User: The target is a serine-threonine/tyrosine-protein kinase catalytic domain-containing protein from Ficus carica, possibly just one domain: MKIYGVVVDIAEYGMGSKVSTEGDVFSFGILLLEIFTGKKPTDDDLDGLSLHQFVKMALPKKMTEIVDQHVLIEGEDEASRSGTTVRTRSDKVHECLISILTMGLKCSSELPRERMKINDALKDLHKVKNCFSNMQGATA

The starting design is a 77-residue minibinder: MSEEEEEEREREFEKMTEDFREEVEKAAEVNPEIAEAFLALDDFLMEFLFGSGASVPKMRRFFDKMIRFLKSLAKAQ

Predicted structure:
């Protein structure tokens, strides 16, 4: 009996709502927003906005302002100081953060029909992974 | 930061990554697509957390949130 949020065989075609794979996509999206901003949906410094709205309004231009500062410390300054090679790494990190937060928004859209499918999110995440791995193609 | 602190930070990061991957493998038995999404983040997490100079407590808070979510997936079957 699979009533714990899986109206299984029928709902996957028509409505698939209650605690389905689609609900897992929404929760995954919210998780991405939480972990990369360091904020919970109930935090007071969201100025009355939902976490989703808070992130949506900041991207992409203000991304560095909303990312968890405990994690994003000095990539920019250190990259600028170190020279060219470190610049590529900092640029990649910024691009990946924007992509990940954007995926978080798309996975957690208020309208279920607008939510990004997990397979599409996987494709975008693999682009993130490949971006960091491009220069790793030089094997020993 | 001293060289000894950096070496310890690296060891702690490796431990956290091992714990994270173990939980991803468990979650994959229930929800393989979401587990694969977390594996796709692996290289980015190394650069974002370890490469950015994040402290051990900061990295642990990040991994703890991910691990807590992965554990909830494994139970939700």
């Amino acid at each position: 009996m699979k009533i714990y949020g899986v109206v299984v065989d029928i709902a996957e075609y028509g409505m698939g709502s209650k605690v389905s794979t689609e609900g897992d996509v929404f929760s995954f999206g919210i998780l991405l927003l939480e972990i990369f901003t360091g904020k919970k949906p109930t935090d007071d410094d969201l100025d009355g906005l939902s976490l989703h709205q808070f992130v949506k309004m900041a991207l992409p231009k203000k991304m560095t302002e909303i990312v968890d500062q405990h994690v994003l410390i000095e990539g920019e300054d250190e990259a600028s100081r170190s020279g060219t090679t470190v610049r590529t790494r900092s640029d990649k990190v910024h691009e990946c953060l924007i992509s990940i937060l954007t995926m978080g928004l798309k996975c957690s859209s208020e309208l279920p029909r607008e939510r990004m499918k997990i397979n599409d999110a996987l494709k975008d995440l693999h682009k993130v992974k490949n971006c960091f791995s491009n220069m790793q193609g030089a094997t020993a | 930061m001293s060289e000894e602190e950096e070496e310890e930070r690296e060891r702690e990061f490796e431990k956290m990554t091992e714990d994270f991957r173990e939980e991803v493998e468990k979650a994959a038995e229930v929800n393989p697509e979401i587990a694969e999404a977390f594996l796709a983040l692996d290289d980015f997490l190394m650069e974002f957390l370890f490469g950015s100079g994040a402290s051990v407590p900061k990295m642990r808070r990040f991994f703890d949130k991910m691990i807590r979510f992965l554990k909830s997936l494994a139970k939700a079957q």

Where do they meet?

Expert: The binder's second and third helices cover a largely hydrophobic, helical patch including target Phe28, Ile35, Phe36, Leu125 and Phe132. Every structure and effect on binding here is a model's prediction, with nothing measured.

User: How does the variant with p.Ala40Tyr and p.Leu49Ser compare with the start?

Expert: It is predicted to fall behind. In the binder's second helix, Ala40 rests on target Leu125; tyrosine also reaches target Leu122 and hydrogen-bonds to His126. Serine at 49 gives up a faint touch on target Val71. The binder shifts and loses other hydrophobic contacts, perhaps to accommodate the bulky ring.

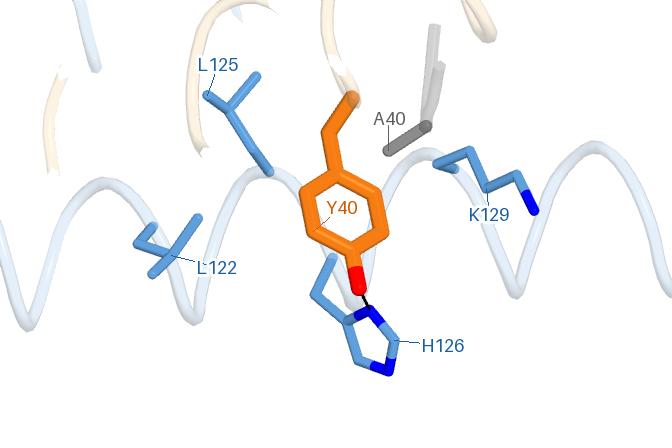
p.Ala40Tyr beside target Leu122, Leu125 and His126, with the old side chain gray, the new orange and target residues blue. The close-ups each come from a single predicted structure, whose polar contacts are dashed; the text goes by what most predictions agree on, which may be fewer bonds.

User: What do p.Glu47Gln, p.Gly53Ala and p.Phe62Ser do to affinity?

Expert: They reduce predicted affinity. Neutral glutamine trades a salt bridge with target Arg89 for a hydrogen bond to Ser133. Binder loop position 53 stays out of contact. In the third helix, Phe62 covers target Ile35, Phe36 and Val71, whereas serine only grazes Ile35. Either loss could matter.

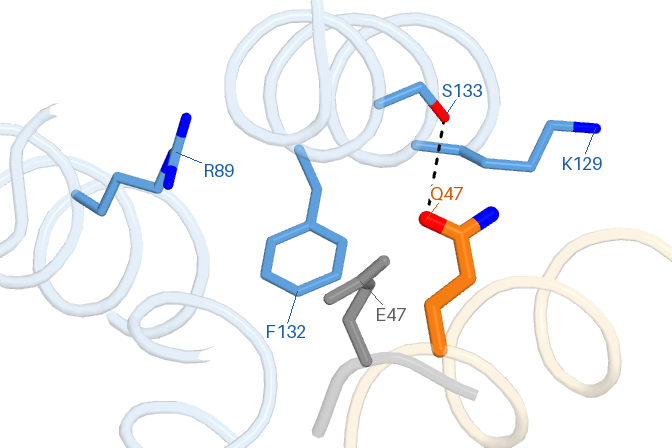
p.Glu47Gln with target Arg89, Lys129, Phe132 and Ser133.

User: Do p.Lys65Glu and p.Leu73Trp hurt or help?

Expert: They hurt, by prediction. Binder position 65 reverses charge and moves from target Ile35 to Leu31. Leu73 brushes target Asp24, while tryptophan lies against Ile118 and Leu122. The binder docks differently, obscuring each replacement's effect.

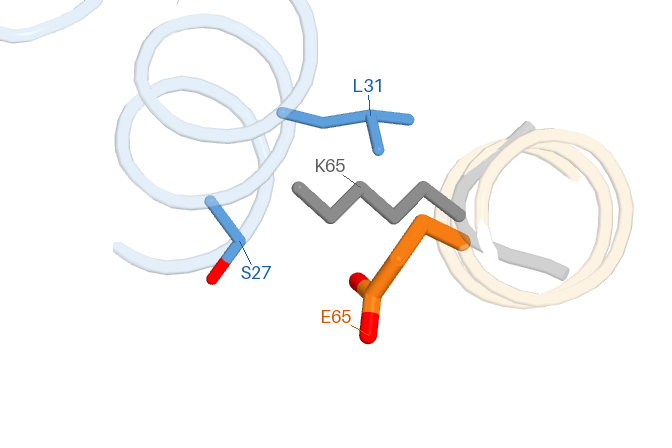
p.Lys65Glu near target Ser27 and Leu31, with the old binder overlaid on the new pose.

User: How does the variant with p.Phe44Asn and p.Ser52Pro stack up?

Expert: Roughly level in modelled binding. Binder Phe44 fills a hydrophobic pocket including target Phe36, Leu97, Ile100 and Phe132, and Ser52 hydrogen-bonds to the target's Val71 backbone. Neither new residue holds a contact, and the binder adopts another pose. The contacts don't explain the tie.

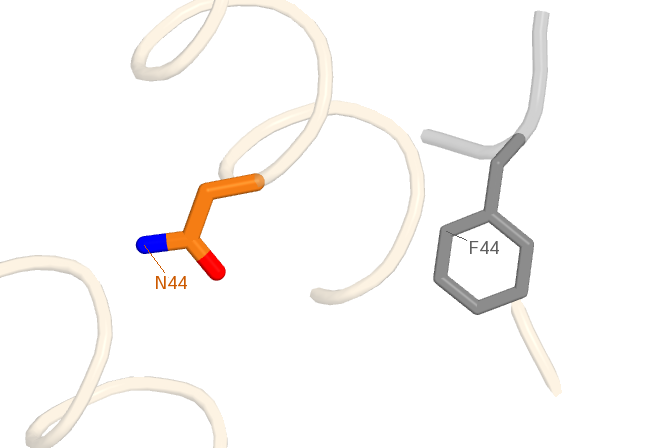
p.Phe44Asn, with the old binder overlaid and no target residue near enough to draw.

User: What happens to affinity with p.Phe44Ile and p.Leu73Asp?

Expert: Predicted affinity hardly changes. Isoleucine sits at the pocket's edge, on target Leu125, Val128 and Lys129, and aspartate brings a like charge near target Asp24. As the pose shifts, binder Asp43 gains a salt bridge with target Lys129, which may compensate.

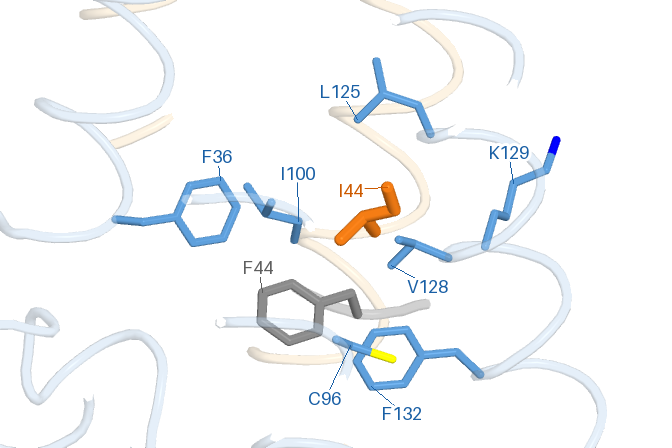
p.Phe44Ile among target Ile100, Leu125, Val128, Lys129 and Phe132.

User: Do p.Ile34Val, p.Lys58Ser and p.Phe69Leu help or hurt?

Expert: They are predicted to hurt. Binder position 34 moves from target Asp24 and Ile118 to Leu122, and position 58 loses target His70. Phe69 spans target Ser27, Phe28 and Leu31, while leucine meets Val25 and Phe28. All three side chains shrink, possibly explaining the different docking.

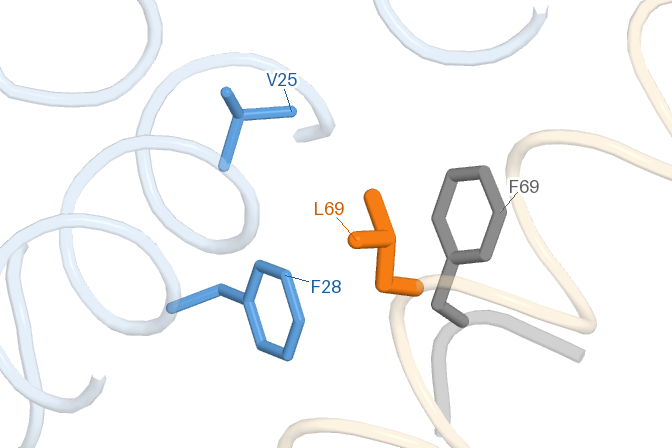
p.Phe69Leu beside target Val25 and Phe28, with the old binder overlaid.

User: Where does the variant with p.Leu41Phe, p.Met66Phe and p.Phe69Trp stand?

Expert: Behind the current lead in predicted binding, with no reliable placement on the target. The original residues nestle against the target: Leu41 on Ile100 and Leu125, Met66 on Ile35, and Phe69 around Phe28. Enlarging them together may overcrowd the interface.

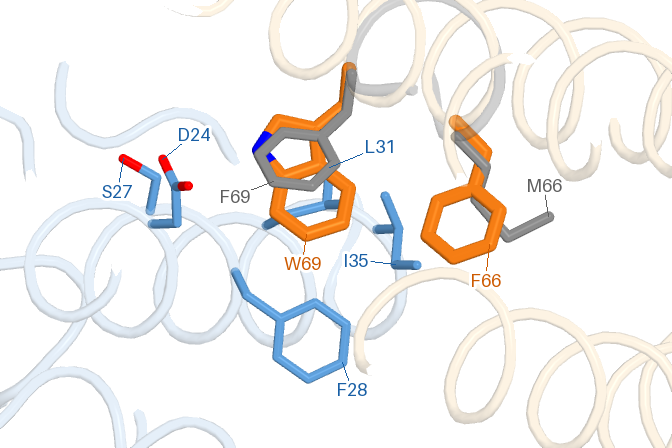
p.Phe69Trp and p.Met66Phe overlaid on the earlier pose, near target Phe28, Leu31 and Ile35.

User: What do p.Phe38Leu, p.Phe44Trp and p.Glu47Leu do to affinity?

Expert: They leave computed affinity about the same. Binder Leu38 keeps target Phe28 and Leu31, and Trp44 fills much the same pocket as phenylalanine. Leu47 gives up the salt bridge to target Arg89 and touches Gln136, suggesting that the bridge is dispensable.

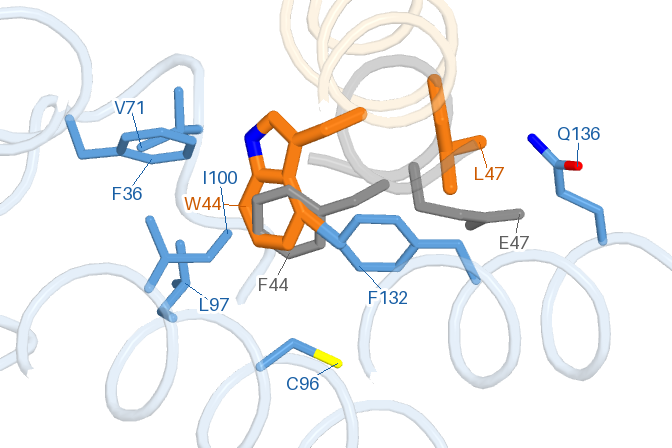
p.Phe44Trp and p.Glu47Leu with target Phe36, Leu97, Phe132 and Gln136.

User: Do p.Glu33Asp, p.Leu45Asp and p.Phe69Leu hurt or help?

Expert: The prediction is that they hurt. The shorter binder Asp33 loses target Ile118, Asp45 loses a light touch on target Phe36, and Leu69 no longer reaches target Leu31. Binder Asn31's hydrogen bond to target Asp24 also disappears. A carboxylate at 45 probably suits this oily surface poorly.

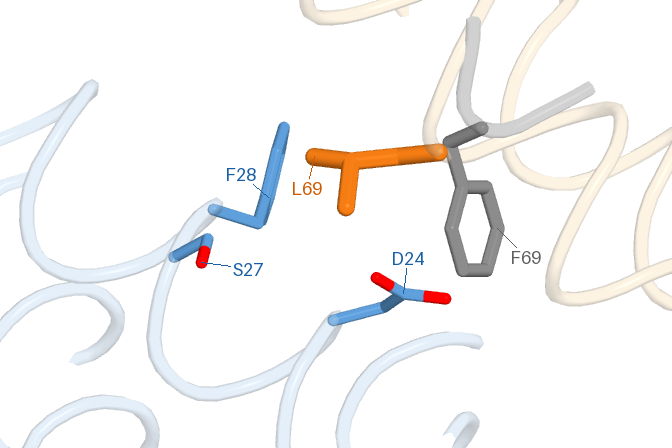
p.Phe69Leu beside target Asp24, Ser27 and Phe28, with the old binder overlaid.

User: How does the variant with p.Asn31Glu and p.Ala37Val compare?

Expert: It trails in predicted binding. Binder Ala37 touches target Phe28, and valine adds Leu122 and Leu125. In the binder's loop, however, glutamate replaces the hydrogen bond to target Asp24 with a like charge. Repulsion plausibly outweighs the extra packing.

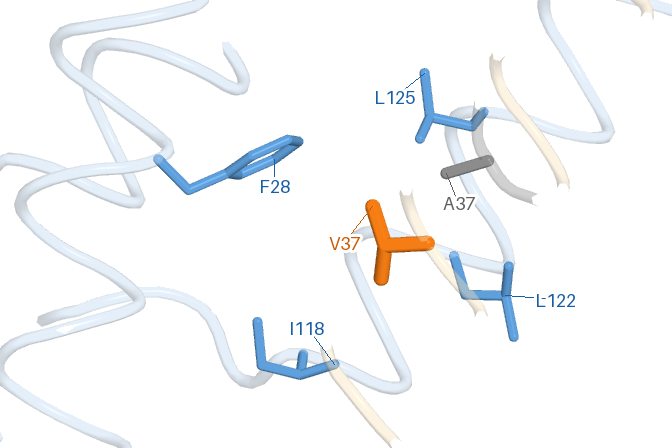
p.Ala37Val with target Phe28, Ile118, Leu122 and Leu125.

User: What do p.Ala37Val and p.Ser52Met do to affinity?

Expert: They raise predicted affinity, so this becomes the current lead. Valine extends from target Phe28 to Ile118 and Leu122. Methionine exchanges serine's hydrogen bond for packing against target Arg89 and Phe132. Both plausibly bury more nonpolar surface, though neither is tried alone.

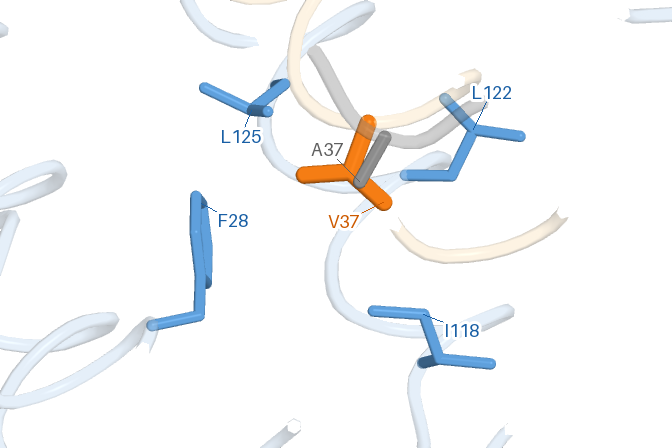
p.Ala37Val amid target Phe28, Ile118 and Leu122, with the old binder overlaid.

User: On that background, do p.Phe38Ile, p.Lys58Val and p.Phe62Val help or hurt?

Expert: They help in the model, and all three carry forward. Each keeps less of the target: Ile38 retains Phe28 but loses Leu31; Val58 retains His70 but loses a hydrogen bond to it and a salt bridge with Glu74; Val62 retains only Ile35. Yet the binder shifts, bringing its first-helix Phe13 onto target Tyr4, and Phe20 and Arg21 onto target Val6. Smaller side chains may permit this broader fit.

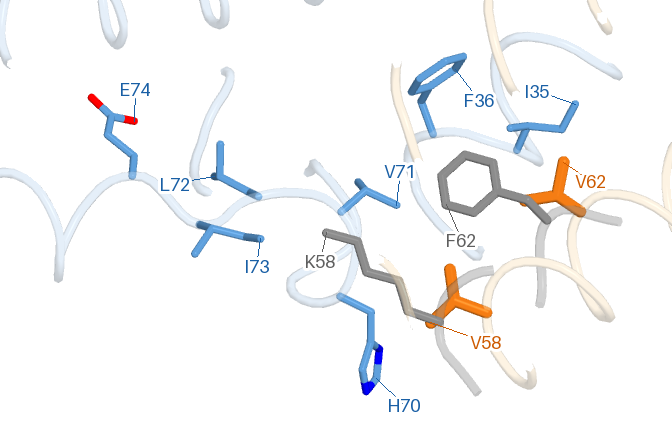
p.Lys58Val and p.Phe62Val near target Ile35, Phe36, His70 and Glu74.

User: How does the variant with p.Glu33His, p.Phe44Val and p.Glu47Tyr fare against the new lead?

Expert: It is predicted to bind more weakly. Histidine keeps target Ile118 but loses the hydrogen bond to Ser20. Valine withdraws from target Ile100 and Phe132, while tyrosine preserves the hydrogen bond to target Ser133. The changes at binder positions 33 and 44 are the likelier costs.

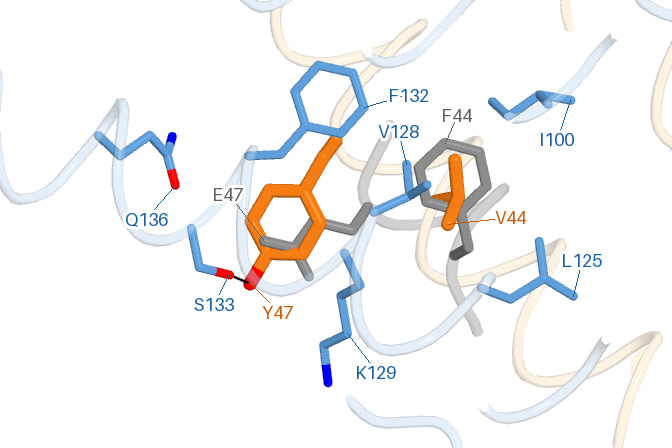
p.Phe44Val and p.Glu47Tyr with target Ile100, Lys129, Phe132 and Ser133.

User: What happens to affinity with p.Phe13Val, p.Asn31Tyr and p.Phe48Met?

Expert: Little, as predicted by the model. Valine loses target Tyr4, and tyrosine trades hydrogen bonds with target Ser20 and Asp24 for contact with Lys18. Flexible, nonpolar methionine keeps target Phe36, Leu97 and Phe132, losing Val93. New hydrogen bonds to the backbone of target Lys18 and Val6 may offset these losses.

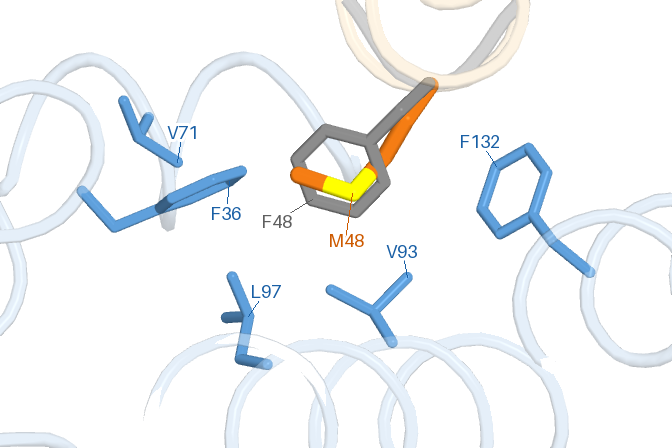
p.Phe48Met among target Phe36, Val93, Leu97 and Phe132.

User: Do p.Glu33Leu and p.Leu41Gln hurt or help?

Expert: They hurt predicted binding badly, leaving no dependable pose. Leucine cannot reproduce binder Glu33's hydrogen bond to target Ser20. Binder Leu41 lies against target Leu32 and Leu125, where burying a polar amide is probably costly. Their effects cannot be separated.

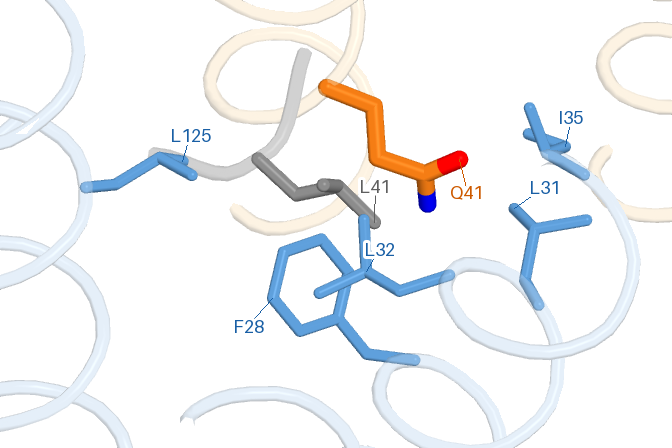
p.Leu41Gln with target Phe28, Leu32 and Leu125.

User: How does the variant with p.Val37Leu, p.Asp43Tyr and p.Glu47Gln stack up?

Expert: Behind the current lead, computationally. Leucine adds target Ala121, tyrosine forfeits the salt bridge with target Lys129, and glutamine keeps the hydrogen bond to target Ser133. The binder's first helix also loses target Tyr4 and Val6. Those losses may outweigh the extra contact.

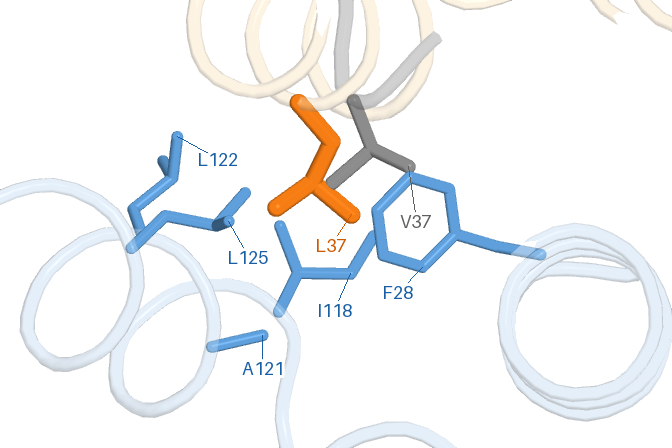
p.Val37Leu among target Phe28, Ile118, Ala121 and Leu122.

User: What do p.Ile34Met and p.Arg68Asn do to affinity?

Expert: Expected affinity stays about level. Methionine keeps target Asp24 and Ile118 and adds Phe28. Asparagine loses the salt bridge to target Glu34, but binder Lys65 forms one instead, perhaps covering the loss. Binder Glu33's hydrogen bond to target Ser20 also goes.

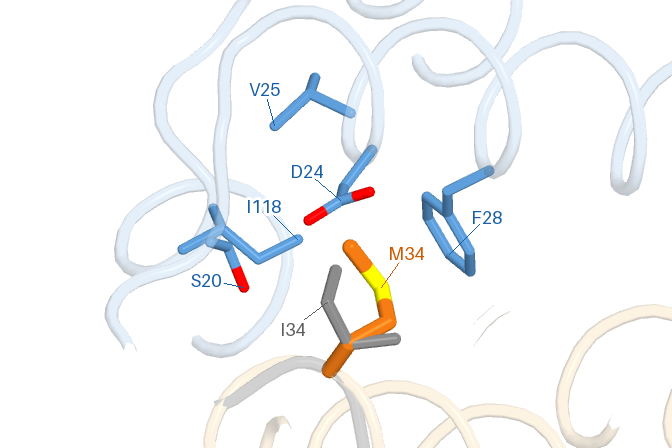
p.Ile34Met beside target Ser20, Asp24, Phe28 and Ile118.

User: Do p.Glu29Lys and p.Ile34Met help or hurt?

Expert: Neither, by prediction. Binder position 29, in the first helix, leans on target Tyr13 with either charge, suggesting that charge matters little there. Methionine again reaches target Phe28 without evident benefit.

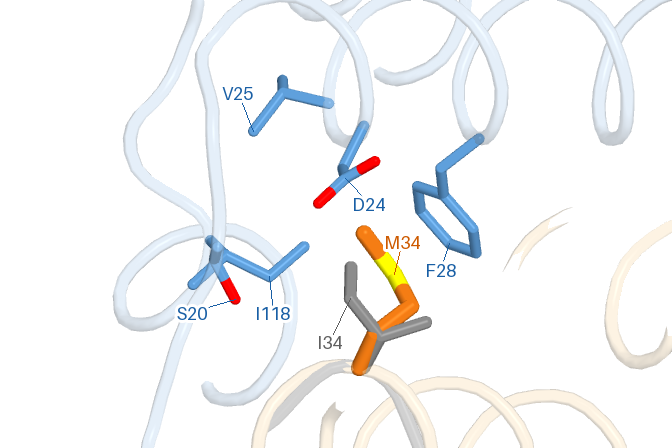
p.Ile34Met with target Asp24, Val25, Phe28 and Ile118.

User: How does the variant with p.Phe44Asp, p.Phe48Tyr and p.Phe50Tyr compare?

Expert: It falls behind in modelled binding. Aspartate leaves target Ile100 and Phe132 but touches Leu125 and Lys129. Binder Tyr48 abandons target Phe36, Val93 and Leu97, sitting against Phe132 and Met135. Binder Tyr50 loses target Tyr4, and the first helix loses Tyr4 and Val6. Added polarity probably disfavors burial in this pocket.

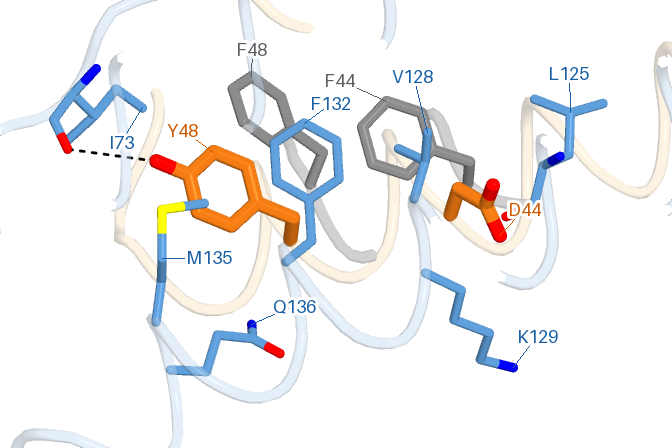
p.Phe44Asp and p.Phe48Tyr near target Leu125, Lys129, Phe132 and Met135.

User: Which design is best overall?

Expert: The one combining p.Ala37Val, p.Phe38Ile, p.Ser52Met, p.Lys58Val and p.Phe62Val. It has a confidently modelled interface and far better predicted binding than the start: MSEEEEEEREREFEKMTEDFREEVEKAAEVNPEIAEVILALDDFLMEFLFGMGASVPVMRRVFDKMIRFLKSLAKAQ

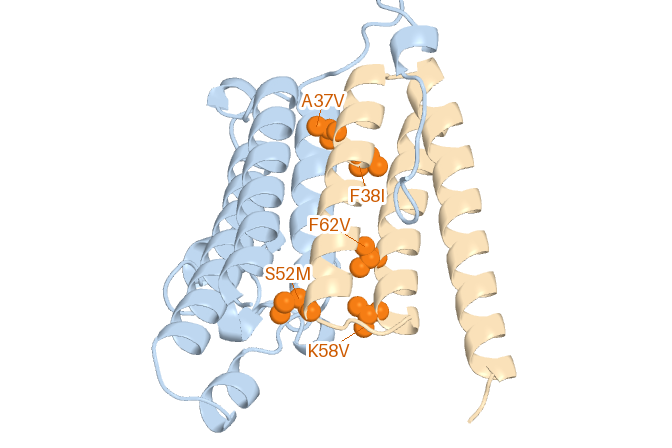
The final complex, target pale blue and binder pale orange, with side chains that differ from the start as orange spheres.

User: What does this target want from a binder?

Expert: The predictions favor a nonpolar second-helix face, though every replacement comes in a group, so individual roles are inferred. Binder Val37 and Ile38 cover target Phe28, Leu41 meets target Leu32 and Leu125, and Phe44 and Phe48 fill the pocket by target Phe132, with Met52 nearby. Position 44 tolerates several substitutes in the starting design, and 48 accepts methionine in the final one.

In the third helix, they favor compact valines at 58 and 62, a pairing that accompanies new first-helix contacts with target Tyr4 and Val6, and phenylalanine at 69. Around the rim, the favored design pairs binder Asn31 with target Asp24, Glu33 with target Ser20, and Asp43 with target Lys129.

The predictions argue against an acid at binder position 31, polar residues at 41, 45, 48 or 62, and enlarging 41, 66 and 69 together. An extra local contact seems worth little if it costs the broader fit.